Engineer: The target is a sulfurtransferase from Chloroflexota, possibly a single domain of it: MKLTTLGESKTISRIELRQKLDRGDEFKLVLVLDEDAFRLKRIPGSIHIPIPFDPWTDLNELEIDDDIVVYCSGGSCFASKWADMALRASGYKNVRRYAGGIVDWEDAGYSLEREVELQTASAG

The starting minibinder is: SRRLRITEAFKEAAEEFLKELEEILEEIEKGEEDDDEDDEERREIKREAEKDKKIVKPILERYKREQAAARAAKKRKKKNQ

Folding the sequences together gives this model.
Amino acid sequence: MKLTTLGESKTISRIELRQKLDRGDEFKLVLVLDEDAFRLKRIPGSIHIPIPFDPWTDLNELEIDDDIVVYCSGGSCFASKWADMALRASGYKNVRRYAGGIVDWEDAGYSLEREVELQTASAG
Amino acid sequence: SRRLRITEAFKEAAEEFLKELEEILEEIEKGEEDDDEDDEERREIKREAEKDKKIVKPILERYKREQAAARAAKKRKKKNQ
């Protein structure tokens, strides 16, 4: 009965995501984790939506018709599934989940962005 | 209004997600027979599901409060007109 409540969940493979990045496709790549995890490492071009997230402030970078890919750490992480469900329930129509997440991306040897210079060490 | 519809959508998604997490925890509690290597993976899944459940419950309460506040603000606007 509830299998179709929020519509059908869709995923995107690592290969398809890599192809979108390589082609320079216009889409929103969303890491759904806390801010510390986002700063630590992320797929290049990612924007951040925290968990828990605020629909009023955390979705400002998303337009309803955007092509959206959500992801998190992978395997045991459920945050991207919740984000997928919440976005689809809110009317976003082009949402796919990269279920493999950071773990799958890193295991494939693909590059990650890291934000080490924003720490409190040295400004210069 | 748009604010109320978005809050309601997030509340419904949080309720559905919580239900899925509880189903995962129930499946783990039923003790599917796996070897020792799968036991550690199942413990990690359980830890993440319990952690996410603790995160989602306060979010659901927050969405309920914001939904109520949005309805109250809309009623006040109506009375002031």

Analyst: Every structure and binding change here is a computational prediction, not an observation.

Engineer: True or false: A9→R with F10→L, in the binder's first helix, changes binding very little.

Analyst: False; predicted binding improves greatly. R9 keeps alanine's contact with target A89 and adds a hydrogen bond to its backbone. L10 gives up target F53, retains P55 and A86, and gains A89. A smaller hydrophobic group may suit this alanine-lined surface, though neither mutation can be credited alone. This candidate becomes the template, the design that further mutations build on.

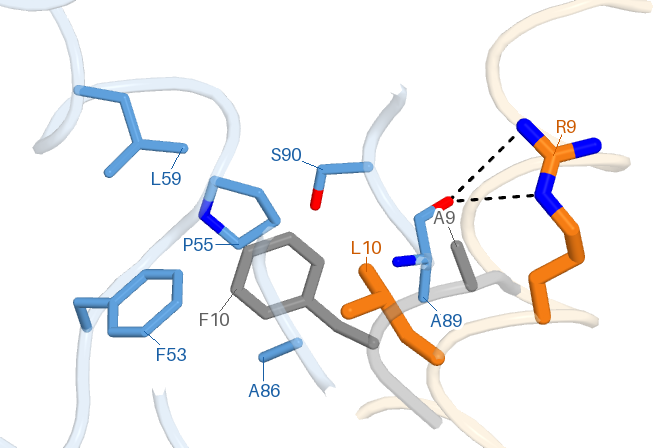
A9→R and F10→L near target F53, P55, A86 and A89, with old side chains gray, new ones orange and target residues blue. Here and below, any dashes link polar atoms that lie close in one sampled model; the discussion ignores those that don't recur across predictions.

Engineer: In the model, does E16→W tighten or loosen the complex?

Analyst: It loosens the modelled complex severely. E16 rests against target M85 in the template, but with tryptophan no reliable binding arrangement emerges. The bulky ring may not fit, though there are no contacts to confirm that. The template stays.

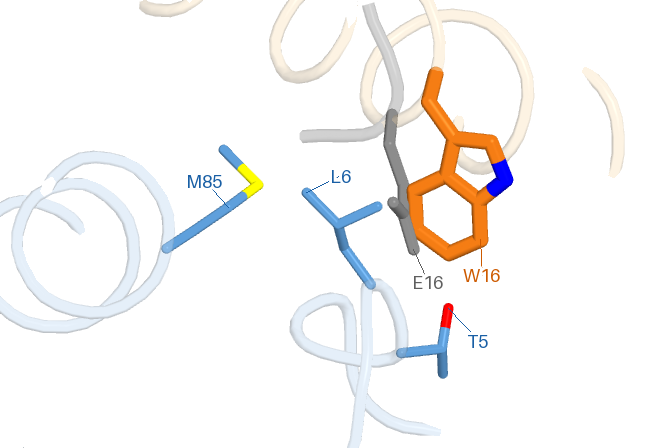
E16→W near target T5, L6 and M85.

Engineer: Is I59→L, in the second helix, deleterious to binding?

Analyst: No, it is predicted to be advantageous. Both side chains lie against target P52 and W82. Binder A13 now reaches W82 too, while binder L10 loses P55. Leucine branches farther from the backbone and favors helices, which may let it settle better against those rings. L59 joins the template.

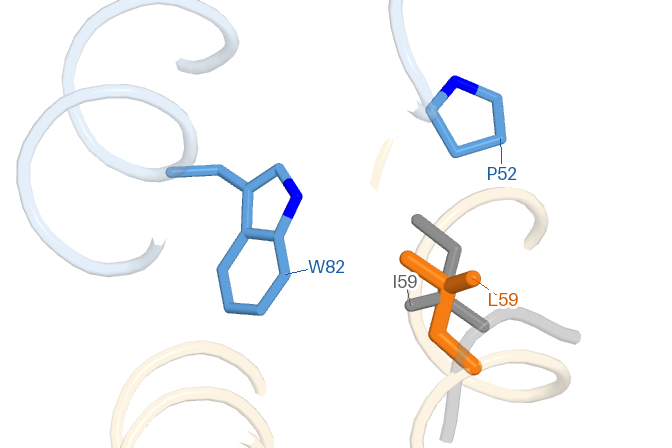
I59→L beside target P52 and W82.

Engineer: Is binding lower or higher after I6→L with F17→Y?

Analyst: Much lower, by prediction. L6 touches target W56 and S90, just as isoleucine does. Y17 keeps target W82 and M85 and hydrogen-bonds to the backbone of F78, but loses phenylalanine's packing against F78 and K81. Binder D52 also loses its own bond to that backbone. The hydroxyl may disturb a snug hydrophobic site, although L6 could contribute. Neither is kept.

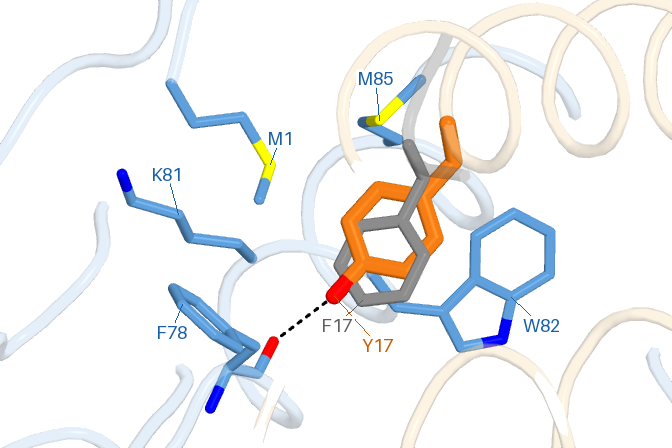
F17→Y among target F78, K81, W82 and M85.

Engineer: True or false: F17→M with E20→R makes little difference to the template's binding.

Analyst: False; predicted binding deteriorates sharply. M17 lacks phenylalanine's contact with target W82, and R20 forfeits glutamate's salt bridge to target K81 with no stable replacement. The binder shifts, and its L21 and I24 come off target F78. A positive charge near lysine is a plausible cause, but the mutations are not separated here. Both are dropped.

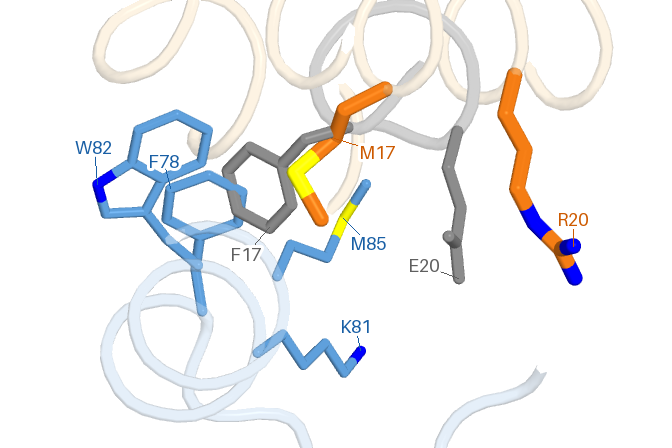
F17→M and E20→R near target F78, K81, W82 and M85.

Engineer: Do D52→S and A70→L, both in the second helix, tighten or loosen the complex?

Analyst: They tighten it in the model. D52 packs against target F78 and hydrogen-bonds to its backbone, whereas S52 only grazes F78 and A79. Position 70 has no lasting target contact either way. Elsewhere, binder L10 regains target P55 and binder Y63 meets target W82. Removing a charge from a hydrophobic area may outweigh the lost bond, but L70 could also help indirectly. Both enter the template.

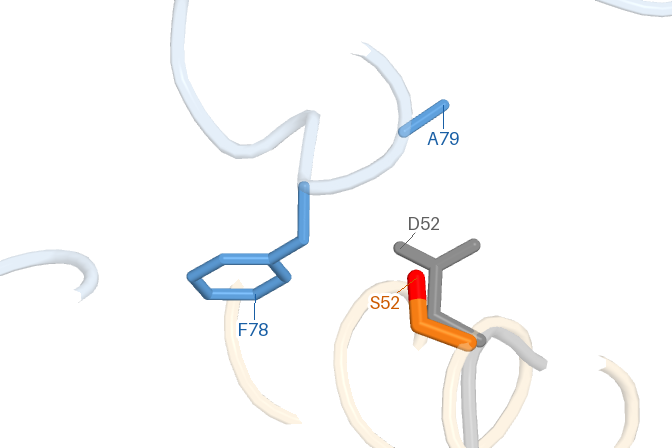
D52→S beside target F78 and A79.

Engineer: Does E20→Q harm binding?

Analyst: No, it is predicted to be neutral. In the current template, E20 no longer holds a steady target contact, and Q20 merely brushes target K81. The negative charge therefore seems dispensable here. With nothing gained, E20 stays.

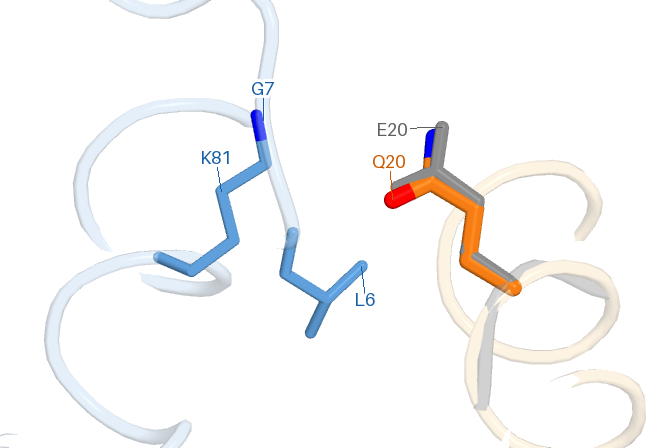
E20→Q near target L6, G7 and K81.

Engineer: Is binding lower or higher with F17→M and E44→Q?

Analyst: Neither; the prediction is essentially the same. This time M17 preserves phenylalanine's contacts with target F78, K81, W82 and M85. In the second helix, Q44 touches target S76 more lightly than glutamate does. Methionine can apparently fill this site, which casts suspicion on R20 in the earlier pairing, though the template has changed since. Neither mutation is adopted.

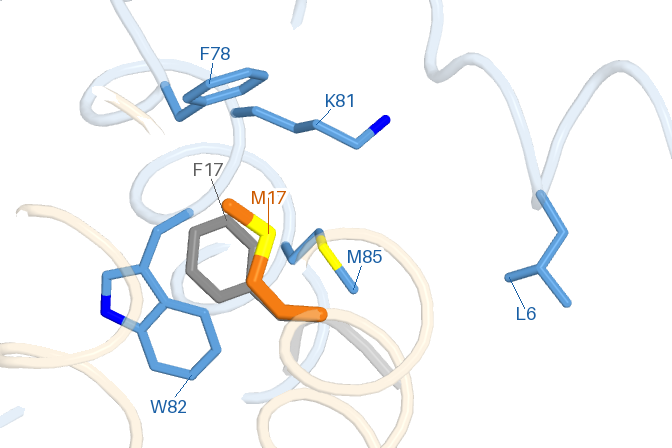
F17→M among target F78, K81, W82 and M85.

Engineer: True or false: R9→K with F17→L leaves binding about where it is.

Analyst: False; computed binding falls steeply. K9 retains target A89 and adds target L6, but L17 no longer reaches target F78. Binder I45 also loses target S76 and F78, and binder V56 loses W82. Leucine may be too short to span the site, although a cost from K9 cannot be excluded. The template is unchanged.

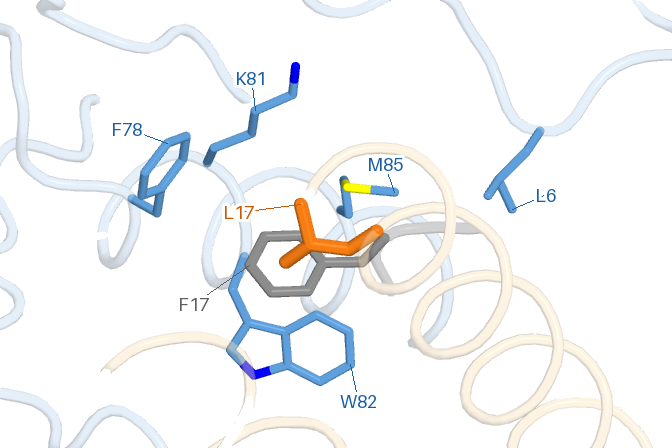
F17→L among target F78, K81, W82 and M85.

Engineer: Does I24→P with A49→I tighten or loosen the complex?

Analyst: The modelled complex loosens. I24 and A49 meet target F78 from different helices. I49 keeps that contact, but P24 loses it. Proline also lacks the backbone NH that a helix needs for hydrogen bonding, making it the likelier culprit, though isoleucine could be crowding the site. Both are discarded.

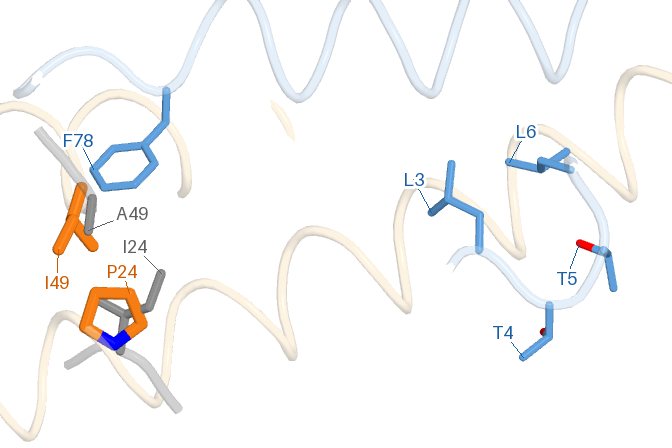
I24→P and A49→I near target F78 and L3 to L6.

Engineer: Is E48→L with S52→A deleterious?

Analyst: Yes, according to the prediction. L48 lies against target S76 and F78 as glutamate does, and A52 packs against F78 where serine only skims it. Binder I45 loses target S76, but the contacts do not really explain the decline. Making this pair more hydrophobic does not pay, so E48 and S52 remain.

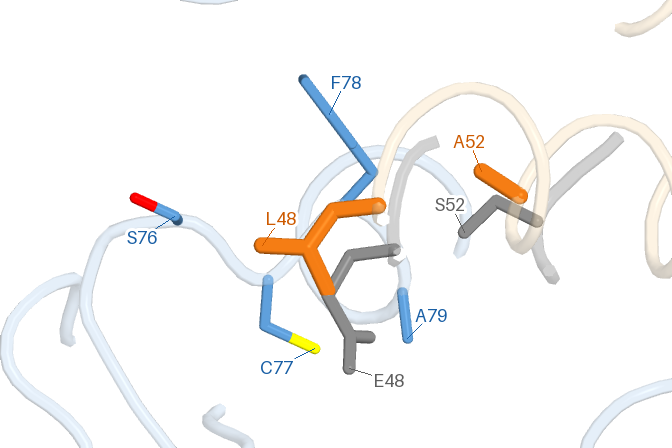
E48→L and S52→A near target S76, C77, F78 and A79.

Engineer: Is binding lower or higher after L10→F with Y63→V?

Analyst: It is expected to be lower. F10 gains target F53 and W82 but gives up A89, while the short V63 loses tyrosine's contact with W82. Binder A13 also comes off W82. This agrees with the earlier gain that accompanied L10, but losing the tyrosine ring could matter as much. The template keeps L10 and Y63.

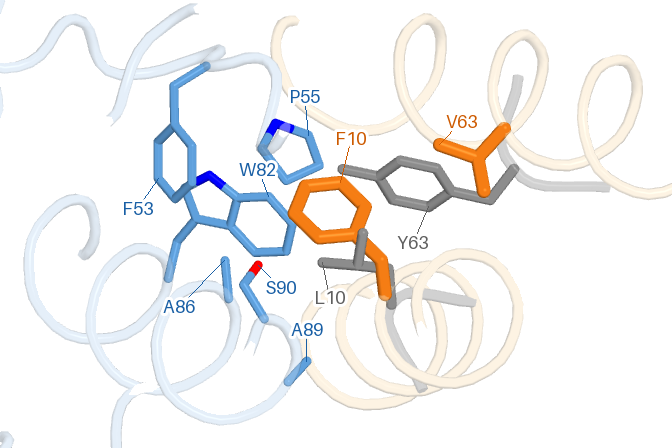
L10→F and Y63→V near target F53, P55, W82, A86 and A89.

Engineer: True or false: E20→S with E48→F hardly affects binding.

Analyst: False; the prediction is far worse. In the template, E20 has no stable partner and E48 sits against target S76 and F78. The candidate yields no trustworthy placement on the target. Since position 20 tolerates glutamine, the large ring at 48 is the stronger suspect, but that remains an inference. Neither is carried forward.

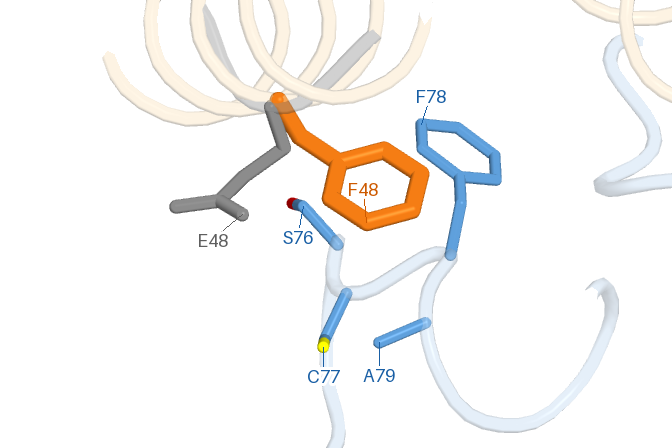
E48→F, laid onto the template's pose, near target S76, C77, F78 and A79.

Engineer: Does A14→M, in the first helix, tighten or loosen the complex?

Analyst: It loosens the predicted complex substantially. Alanine sits against target W82. Methionine keeps that contact and adds target A86, yet binder A13 and Y63 both lose W82. The longer side chain probably acts as a wedge, holding its neighbors away from the tryptophan. A14 stays.

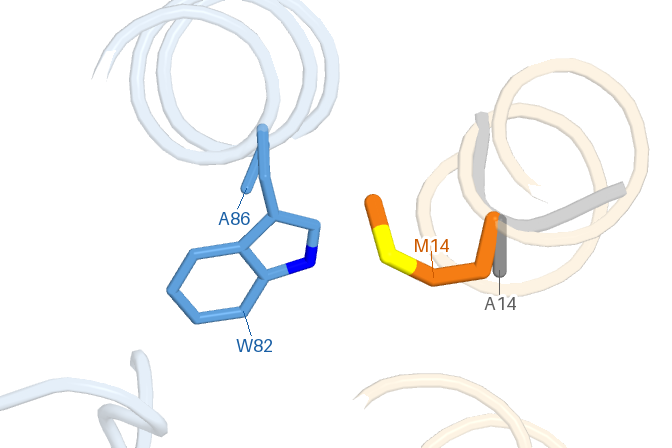
A14→M beside target W82 and A86.

Engineer: Is F17→V with L21→R detrimental to binding?

Analyst: Yes, strongly so in the model. V17 retains target F78, W82 and M85 but loses K81. R21 touches F78 as leucine does, but brings a positive charge close to target K81. Binder I24 loses F78 as well, and a new hydrogen bond from binder R9 to the backbone of target R88 does not compensate. An underfilled site and charge repulsion may both contribute. The template stands.

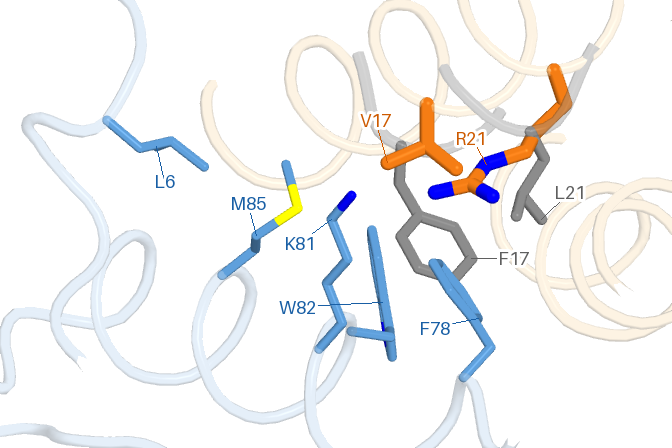
F17→V and L21→R near target F78, K81, W82 and M85.

Engineer: Is binding lower or higher after E16→S?

Analyst: Neither; predicted binding is about the same. Glutamate packs against target M85, while serine scarcely reaches it. That contact seems to add little, so the trouble with tryptophan here more likely reflects its bulk than the loss of glutamate. E16 is retained.

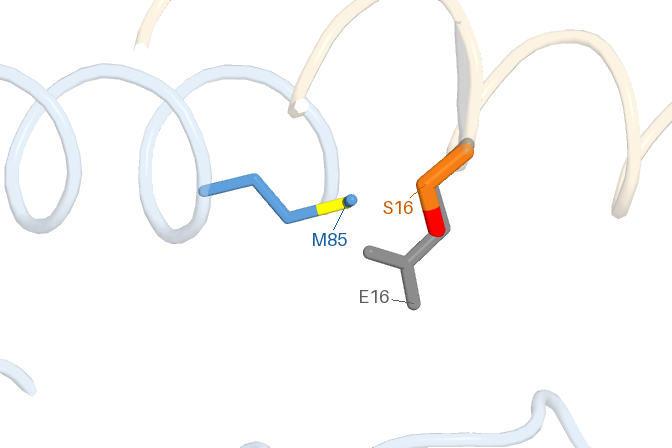
E16→S beside target M85.

Engineer: True or false: A13→Y changes binding very little.

Analyst: True, as predicted by the model. A13 touches target W82 and M85. Tyrosine keeps M85 and trades W82 for target L6 and A89. Unlike position 14, this site seems to have room for a large side chain, but filling it brings no net gain. A13 stays.

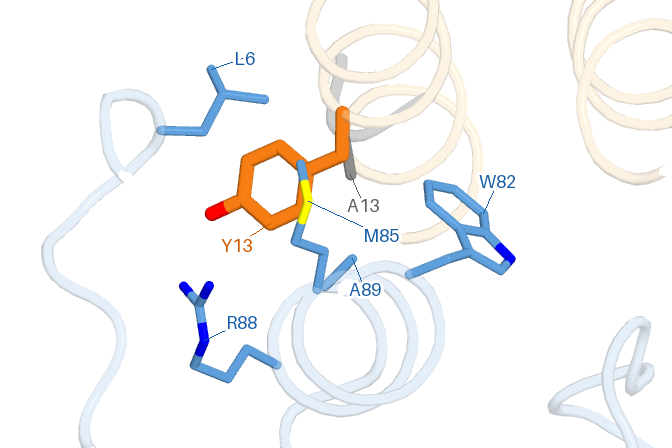
A13→Y near target L6, W82, M85, R88 and A89.

Engineer: Which design is best overall?

Analyst: The template carrying A9→R, F10→L, D52→S, I59→L and A70→L. It is predicted to bind far better than the starting design, with a confidently modelled interface.

Its sequence is: SRRLRITERLKEAAEEFLKELEEILEEIEKGEEDDDEDDEERREIKREAEKSKKIVKPLLERYKREQAALRAAKKRKKKNQ

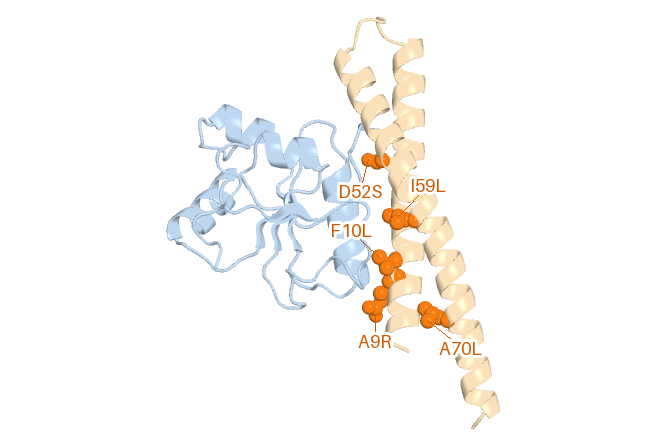
The whole final complex, with the target pale blue, the binder pale orange and side chains that differ from the start as orange spheres.

Engineer: What does this target want from a binder?

Analyst: The predictions favor close hydrophobic packing around target F78, W82 and M85. Binder position 17 is central and suits phenylalanine, or possibly methionine. Every candidate that loses part of its reach across target F78, K81, W82 and M85 fares much worse, though each carries a second mutation. Binder L21, I24, I45 and A49 surround target F78, while a small A14, along with V56, L59 and Y63, meets target W82. Leucine is preferred to isoleucine at 59.

Toward the start of the first helix, binder R3 and I6 cover target W56, and the R9 and L10 pair is favored near target A89. A small, uncharged S52 is favored together with L70. Binder positions 13, 16 and 20 tolerate tyrosine, serine and glutamine respectively, without benefit.

The predictions argue against extra bulk at binder position 14 and tryptophan at 16. Less certainly, because these come from paired mutations, they discourage hydrophobic replacements for binder E48, proline at 24, and positive charge at 20 or 21 near target K81.